The target was the small ribosomal subunit protein bS6 from Chloroflexota, possibly a single domain of it. The site covered strands bearing acidic, basic and hydrophobic side chains, together with an adjoining loop.

Target sequence: MKNYELVFIVHPDLDENAFKDLVEKVKGWIVEAGGQVTKIDLWGKRRLAYLIRKQREGQYVLMHASMPSSACGVLERNLRFQEPVLRFLLTQQ

Starting antibody Fv: VH: EVQLVESGGGLVQPGGSLRLSCAASGLTLSEYAMSWVRQAPGKGLEWVSVFIDAEKTNNADSVKGRFTISRDNSKNTLYLQMNSLRAEDTAVYYCARTELMGEMDVWGQGTTVTVSS VL: DIQMTQSPSSLSASVGDRVTITCRASQSIGKALNWYQQKPGKAPKLLIYAADDLLSGVPSRFSGSGSGTDFTLTISSLQPEDFAIYYCQEARVMDLRFTFGPGTKVDIK

Computed backbone of the complex, before any changes:
């Protein structure tokens, strides 16, 4: 078990219910991998410094998680397949 | 055209204070995160401070408790208040627009701070 | 406590050479690595973010690779204007911390 920081940017036009479902989905992947989400910080819709897939804004979600290092690849693959996710970074604390 | 212009550097004695300014044109500072990064003579880059909004800021451990980052939206200007200055704070200080994922894509030209007796 | 190292500390190469600079993090940072170029007397410029994404307007001879702890900046055909110091930088976004590597100086023969 190690501590990780996950940050991801969600398409600005994702409606509130779909956004909440996506956040819960990401939490679920961490739990299914034997981990625990220890902090969630919703920074809201923010201006991007430059365009990402033609978007000028994105919804930022920051998570701290405790999970086995073997879960990182699966989590990143799952995030990569989420169409509304514009960008993500996963780093060890 | 996007520009960041730092000012307020100078010579100061140890224990003194300075306030650096970073004036922005071509961008609205309240829309972006901003950082201060310094570079001591002949040395590498060192991140100093980040401002996201009034409730989300952080300083490097080396300056924590001595430096305060702030922003005046009406003047479109970022500040770095530097107190209790030490010789090791001698550097060129840059301000930079910071993407929330951490990359710094627009930089000013820097202002020089020298802390010496 | 995360440490960033770069190798080599300096190099000399001829115009047209392929140049490779490495950066190592003391623990996994995924793809949270950025590359900067700094010419003498100038502010740094961002070249690459997220380990391998080229910033718009940066020449295509620059490329990045790596994930986890080992990262590489490559200049496929060195040009005279590429004389500079190159820095890597990691980001721990949630902790609002950023650490630069010590730099690699590239001299043109």
């Amino acid at each position: 078990m190690k501590n990780y920081e996950l940050v991801f940017i969600v398409h600005p036009d994702l409606d509130e219910n779909a956004f909440k479902d996506l956040v819960e989905k990401v939490k679920g992947w961490i739990v299914e991998a034997g981990g625990q989400v220890t902090k969630i910080d919703l920074w809201g819709k923010r201006r991007l410094a430059y365009l990402i897939r033609k978007q000028r804004e994105g919804q930022y979600v920051l998570m701290h998680a405790s999970m086995p290092s073997s879960a990182c690849g699966v989590l990143e693959r799952n995030l990569r397949f989420q169409e509304p996710v514009l960008r993500f970074l996963l780093t060890q604390q | 055209e996007v520009q960041l212009v730092e000012s307020g550097g100078g010579l100061v004695q140890p224990g003194g204070s300075l306030r650096l300014s970073c004036a922005a044109s071509g961008l609205t500072l309240s829309e972006y995160a901003m950082s201060w990064v310094r570079q001591a003579p002949g040395k590498g880059l060192e991140w100093v401070s980040v401002f996201i909004d009034a409730e989300k800021t952080n300083n490097a451990d080396s300056v924590k408790g001595r430096f305060t980052i702030s922003r005046d939206n009406s003047k479109n200007t970022l500040y770095l208040q530097m107190n209790s200055l030490r010789a090791e704070d001698t550097a060129v200080y840059y301000c930079a627009r910071t993407e929330l994922m951490g990359e710094m894509d627009v930089w000013g030209q820097g202002t020089t701070v020298t802390v010496s007796s | 406590d995360i440490q960033m190292t770069q190798s080599p500390s300096s190099l000399s190469a001829s115009v047209g050479d392929r140049v490779t600079i490495t950066c190592r993090a003391s623990q996994s940072i995924g793809k949270a690595l950025n590359w900067y170029q700094q010419k003498p007397g100038k502010a740094p410029k961002l070249l690459i973010y997220a380990a391998d994404d080229l910033l718009s307007g940066v020449p295509s001879r620059f490329s990045g690779s790596g994930s986890g702890t080992d990262f590489t900046l490559t200049i496929s055909s060195l040009q005279p204007e590429d004389f500079a110091i190159y820095y890597c930088q990691e980001a721990r976004v949630m902790d609002l911390r950023f650490t630069f590597g010590p730099g690699t100086k590239v001299d043109i023969k």

All structures and outcomes described here were computed, and none was measured in an assay. H: and L: mark the binder's heavy and light chains, numbered sequentially rather than by an antibody scheme; residues without a prefix belong to the target. Each variant was built on and compared with the incumbent, the best design at that point.

## Variant 1: H:105

Changing D to S at position H:105 was strongly disfavored by the calculation. This CDR-H3 aspartate had only grazed A49 and Y50, yet with serine the complex could not be modelled reliably. Such marginal contacts did not explain the result.

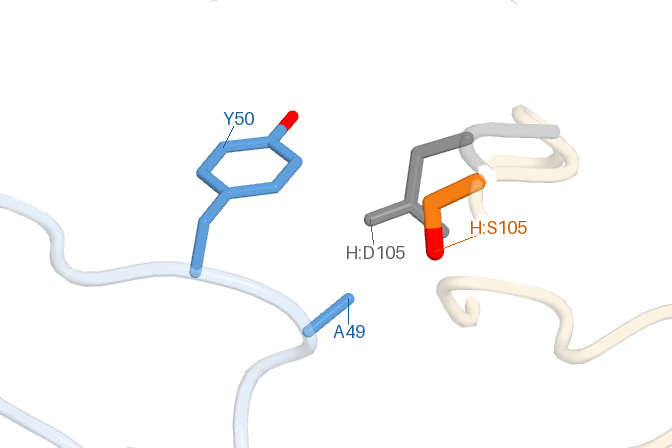
D to S at H:105 beside A49 and Y50, with the old side chain in gray, the new one in orange and target residues in blue. These views use one predicted model apiece and draw its polar contacts as dashes; some don't hold up in repeat predictions, and the text doesn't count them.

## Variant 2: H:53

With D to K at position H:53, predicted affinity decreased sharply. The CDR-H2 aspartate had formed a salt bridge with R46, and the variant had no dependable binding geometry. Lysine presumably turned that attraction into repulsion.

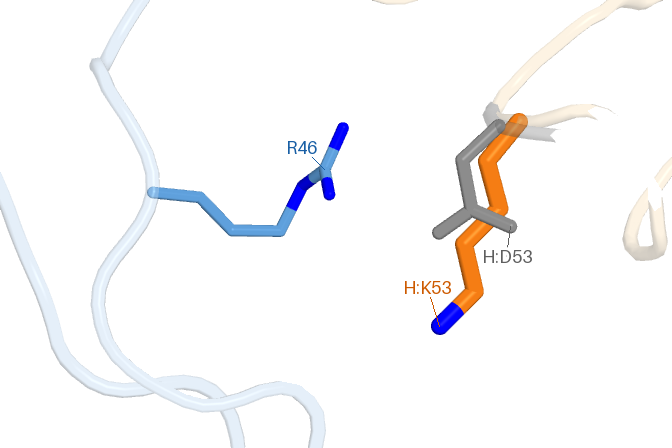
D to K at H:53, shown with R46.

## Variant 3: L:92

The change of R to G at position L:92 was inferior by the score. The CDR-L3 arginine had brushed E5 and T91, whereas glycine made no lasting contact. Neighboring L:V93 also lost its backbone hydrogen bond to E5, suggesting that glycine loosened the loop.

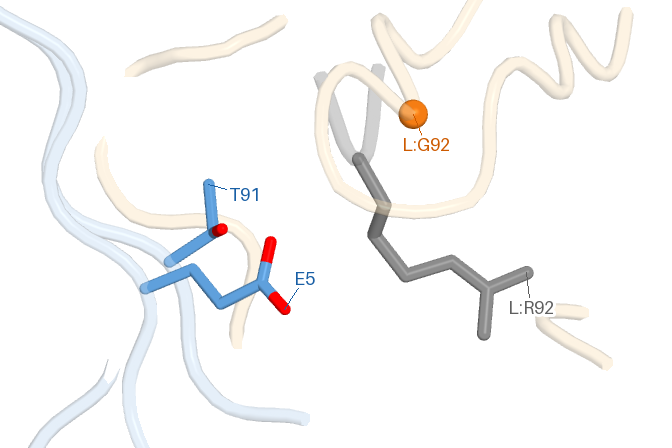
R to G at L:92, shown with E5 and T91.

## Variant 4: L:93

Changing V to K at position L:93 made binding less likely, by the model. Lysine kept this CDR-L3 residue's backbone hydrogen bond to E5 and its packing on V7. It also lay against E5, but without a salt bridge. Elsewhere, L:S28 gained contact with Q92 while L:Q27 lost its hydrogen bond there. A charged side chain may have suited the nonpolar V7 surface poorly.

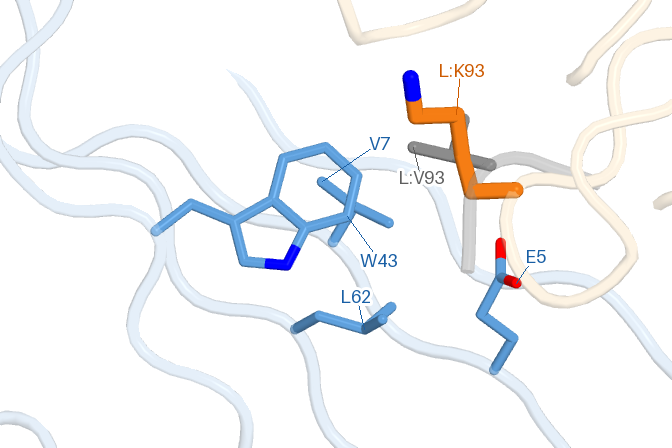
V to K at L:93, shown with E5, V7, W43 and L62.

## Variant 5: L:28

S to D at position L:28, in CDR-L1, left predicted affinity about the same. The hydrogen bond with Q92 persisted, as expected for a bond between backbones. Aspartate added packing on Q92, to no evident benefit.

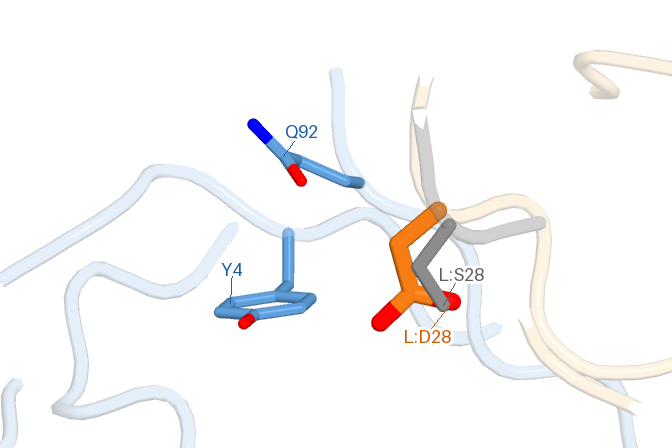
S to D at L:28, shown with Y4 and Q92.

## Variant 6: H:56

K to Y at position H:56 was predicted to destabilize the complex. Tyrosine preserved the CDR-H2 lysine's contact with W43 but could not replace its salt bridge with D41. The bridge between H:E99 and R87 also disappeared, so either loss may have contributed.

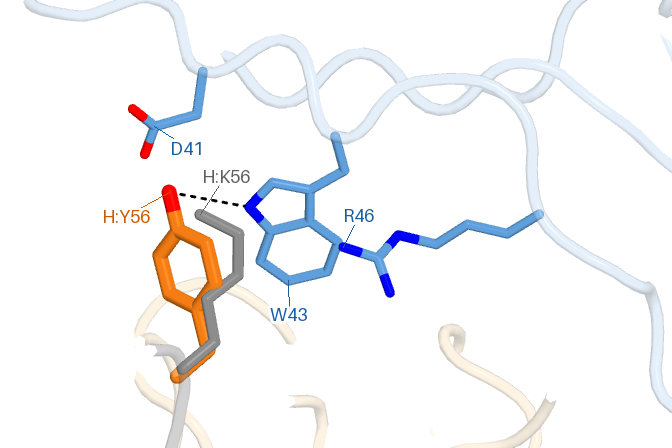
K to Y at H:56, shown with D41, W43 and R46.

## Variant 7: L:49

After Y to W at position L:49, the design was far less likely to bind, by the model. This framework tyrosine had rested against Y50 and R87; with tryptophan, no reliable arrangement emerged. The larger ring may not have fitted, or the hydroxyl may have been needed.

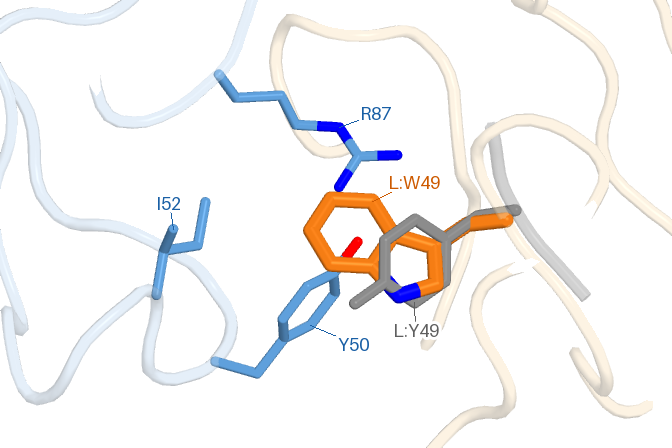
Y to W at L:49, shown with Y50, I52 and R87.

## Variant 8: H:103

The calculation strongly disfavored E to I at position H:103. The CDR-H3 glutamate had packed against Y50, hydrogen bonded to it and formed a salt bridge with R87. Isoleucine could supply neither polar interaction, which probably explained why the variant could not be placed with confidence.

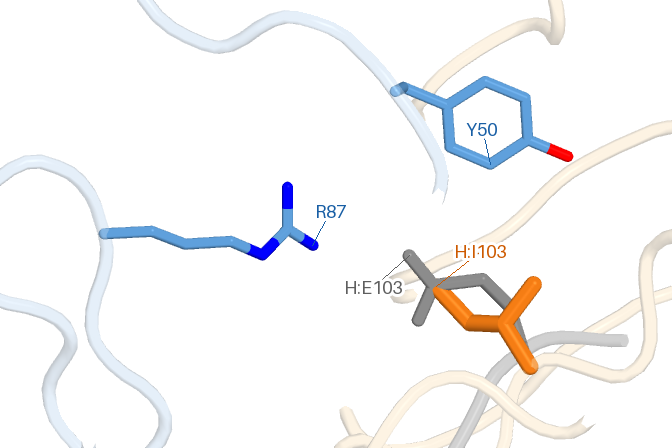
E to I at H:103, shown with Y50 and R87.

## Variant 9: H:100

Predicted affinity increased with L to Y at position H:100, and this variant became the incumbent. Both residues at this CDR-H3 position packed against W43, R46 and Y60. With the partners unchanged, the gain plausibly came from fit, since a broad aromatic ring can lie well against other rings and arginine.

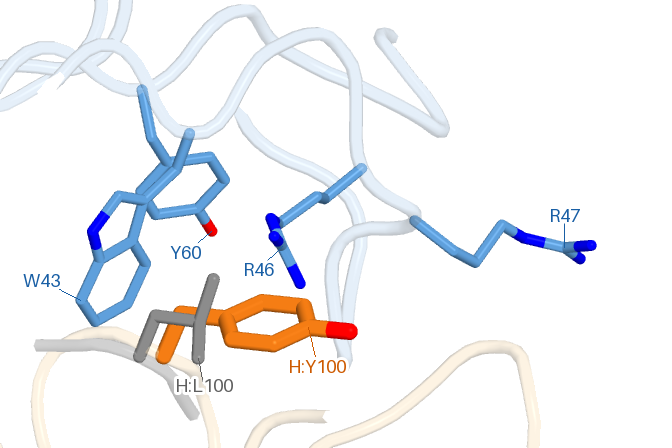
L to Y at H:100, shown with W43, R46, R47 and Y60.

## Variant 10: L:93

V to N at position L:93 was far inferior by the score. In the incumbent, valine touched W43 as well as V7. Asparagine kept the V7 contact and the backbone hydrogen bond to E5 but lost W43. Together with the lysine result, this suggested that the position favored a nonpolar side chain.

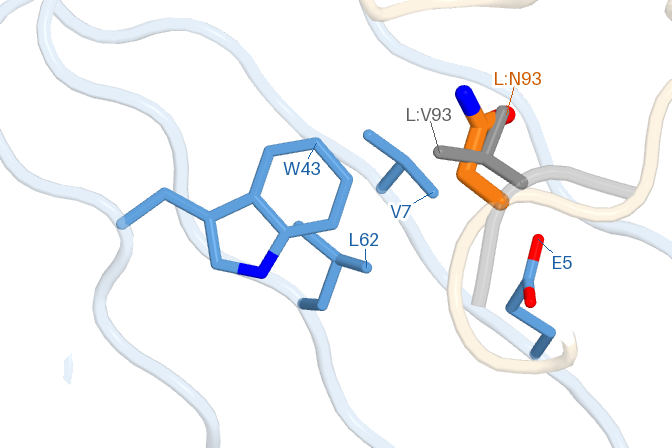
V to N at L:93, shown with E5, V7, W43 and L62.

## Variant 11: L:29

Changing I to F at position L:29 decreased predicted affinity. The CDR-L1 isoleucine had scarcely reached L90 and T91. Phenylalanine packed on T91, and CDR-L3 gained contacts with L62 and K39. However, L:Q27 and L:S28 lost their hydrogen bonds to the backbone of the target's C-terminal end, suggesting that the added bulk shifted CDR-L1.

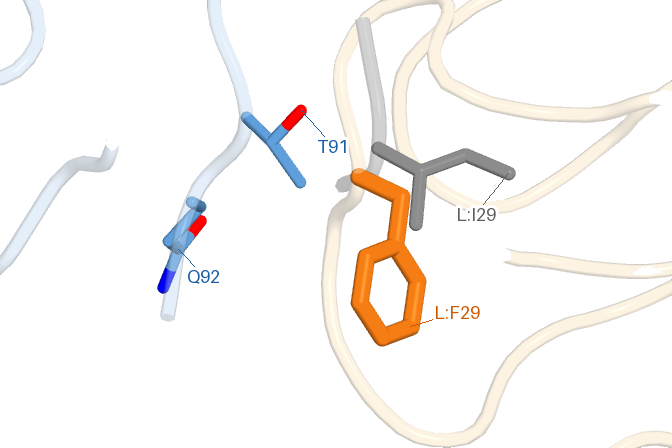
I to F at L:29, shown with T91 and Q92.

## Variant 12: H:105

D to N at position H:105 was neutral by the score. Asparagine grazed A49 and Y50 as aspartate had, although H:R97 lost its packing on A49. The charge thus seemed dispensable. Given the earlier serine result, side-chain size or shape may have mattered, perhaps in supporting CDR-H3.

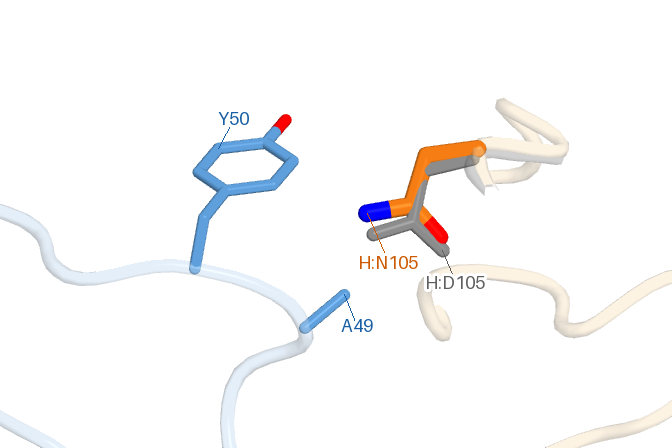
D to N at H:105, shown with A49 and Y50.

## Variant 13: L:95

D to S at position L:95 was predicted to stabilize the complex and was carried forward. The CDR-L3 aspartate had held a negative charge close to E5. Serine removed it, kept the backbone hydrogen bond and added another hydrogen bond to E5, while L:M94 gained packing on K39. Trading repulsion for a hydrogen bond was the likely benefit.

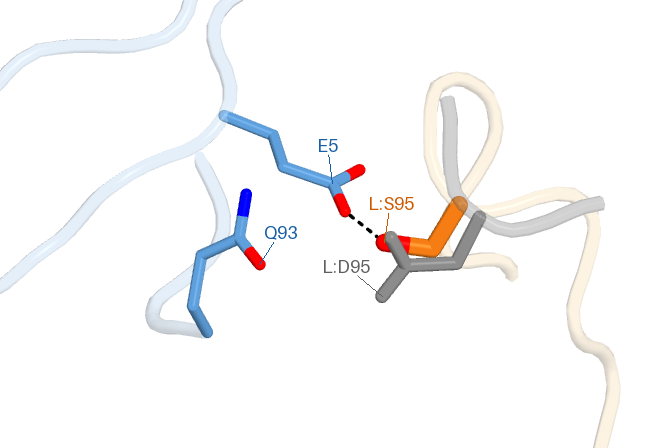
D to S at L:95, shown with E5 and Q93.

## Variant 14: H:99

With E to D at position H:99, predicted affinity fell steeply. The CDR-H3 glutamate had packed on A49 and Y50, hydrogen bonded to Y60 and paired with R87. Aspartate contacted only A49, hydrogen bonding to its backbone. H:R97 lost its hold on A49, and L:V93 lost V7. Although equal in charge, the shorter side chain apparently could not reach Y60 and R87.

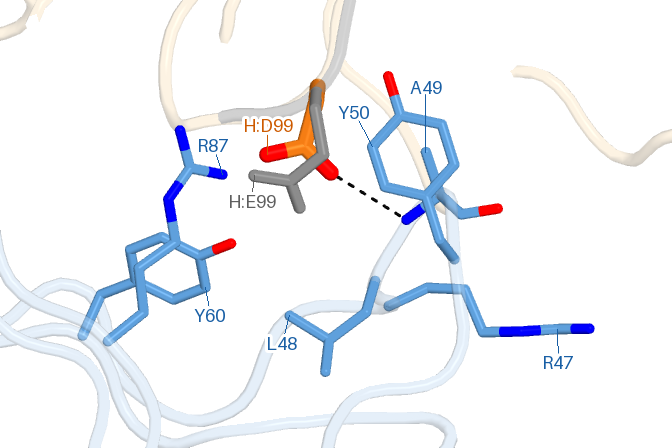
E to D at H:99, shown with A49, Y50, Y60 and R87.

## Variant 15: L:28

The calculation favored S to W at position L:28, and the variant replaced the incumbent. Tryptophan kept serine's backbone hydrogen bond with Q92 and spread across Y4, L90, T91, Q92 and the helix residues C72 and E76. This broad packing, which aspartate had not offered, apparently outweighed the loss of a backbone hydrogen bond between L:G30 and L90.

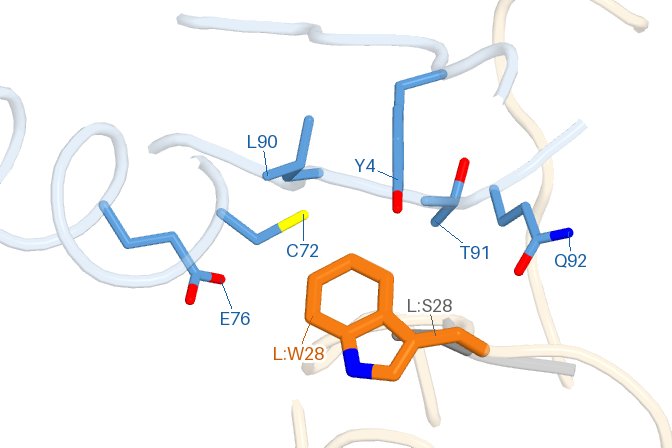
S to W at L:28, shown with Y4, C72, E76, L90, T91 and Q92.

## Variant 16: L:27

Q to S at position L:27 made little difference to predicted affinity. The CDR-L1 glutamine had hydrogen bonded to the backbones of Q92 and Q93, whereas serine made no persistent contact. These bonds at the target's terminus evidently contributed little, at least alongside L:W28.

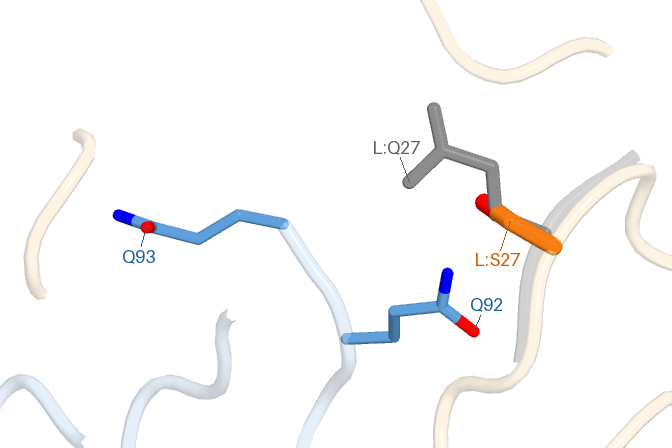
Q to S at L:27, shown with Q92 and Q93.

## Variant 17: H:32

Y to R at position H:32 was disfavored by the calculation. The CDR-H1 tyrosine had packed against R47 and A49. Arginine still touched R47 and gained a hydrogen bond to the L48 backbone, but it lost A49 and brought a positive charge near R47. Those costs probably exceeded the gain.

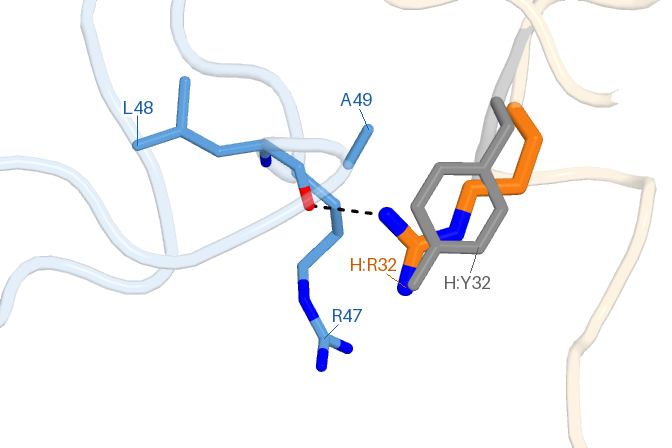
Y to R at H:32, shown with R47, L48 and A49.

## Variant 18: H:32

Y to F at position H:32 was about equivalent by the score, and the incumbent was retained. Phenylalanine reproduced the packing on R47 and A49, suggesting that the ring mattered more than the hydroxyl.

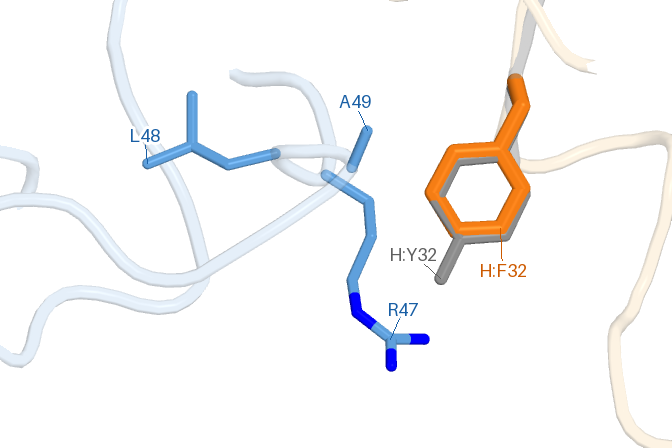
Y to F at H:32, shown with R47, L48 and A49.

## Final design and target preferences

The best design combined L to Y at H:100, D to S at L:95 and S to W at L:28. It was far superior to the start by the score, and its interface was predicted with confidence.

Final Fv: VH: EVQLVESGGGLVQPGGSLRLSCAASGLTLSEYAMSWVRQAPGKGLEWVSVFIDAEKTNNADSVKGRFTISRDNSKNTLYLQMNSLRAEDTAVYYCARTEYMGEMDVWGQGTTVTVSS VL: DIQMTQSPSSLSASVGDRVTITCRASQWIGKALNWYQQKPGKAPKLLIYAADDLLSGVPSRFSGSGSGTDFTLTISSLQPEDFAIYYCQEARVMSLRFTFGPGTKVDIK

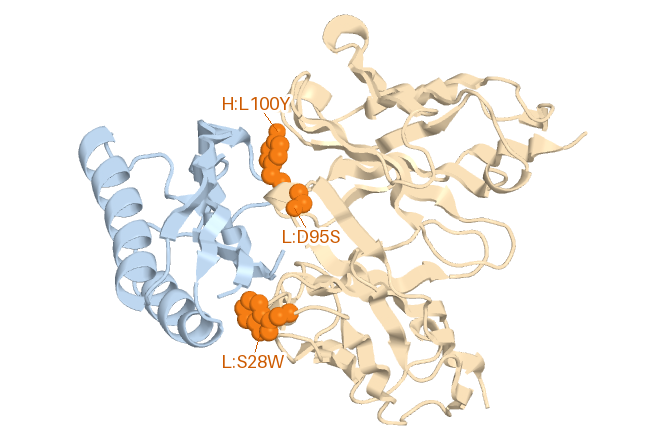
The final complex, with the target in pale blue, the binder in pale orange and side chains differing from the start as orange spheres.

The predictions favored acidic residues facing the target's arginines: aspartate at H:53 for R46, and glutamates at H:99 and H:103 for R87, with H:99 needing its full length. Near E5, they preferred a small, neutral hydrogen-bonding residue at L:95.

Aromatic side chains were favored at H:100 against W43, R46 and Y60, at L:28 between the strands and the helix, and at H:32 against R47 and A49. Tyrosine remained the choice at L:49, as did valine at L:93 and lysine at H:56, although that lysine's bridge to D41 was absent from the final model. H:M101 and L:M94 packed broadly across the strands but were never varied.

The calculations argued against like charges near R46, R47 or E5, polar residues at L:93, and extra bulk at L:29 or L:49. They also disfavored glycine at L:92 and serine at H:105, even though those positions hardly touched the target.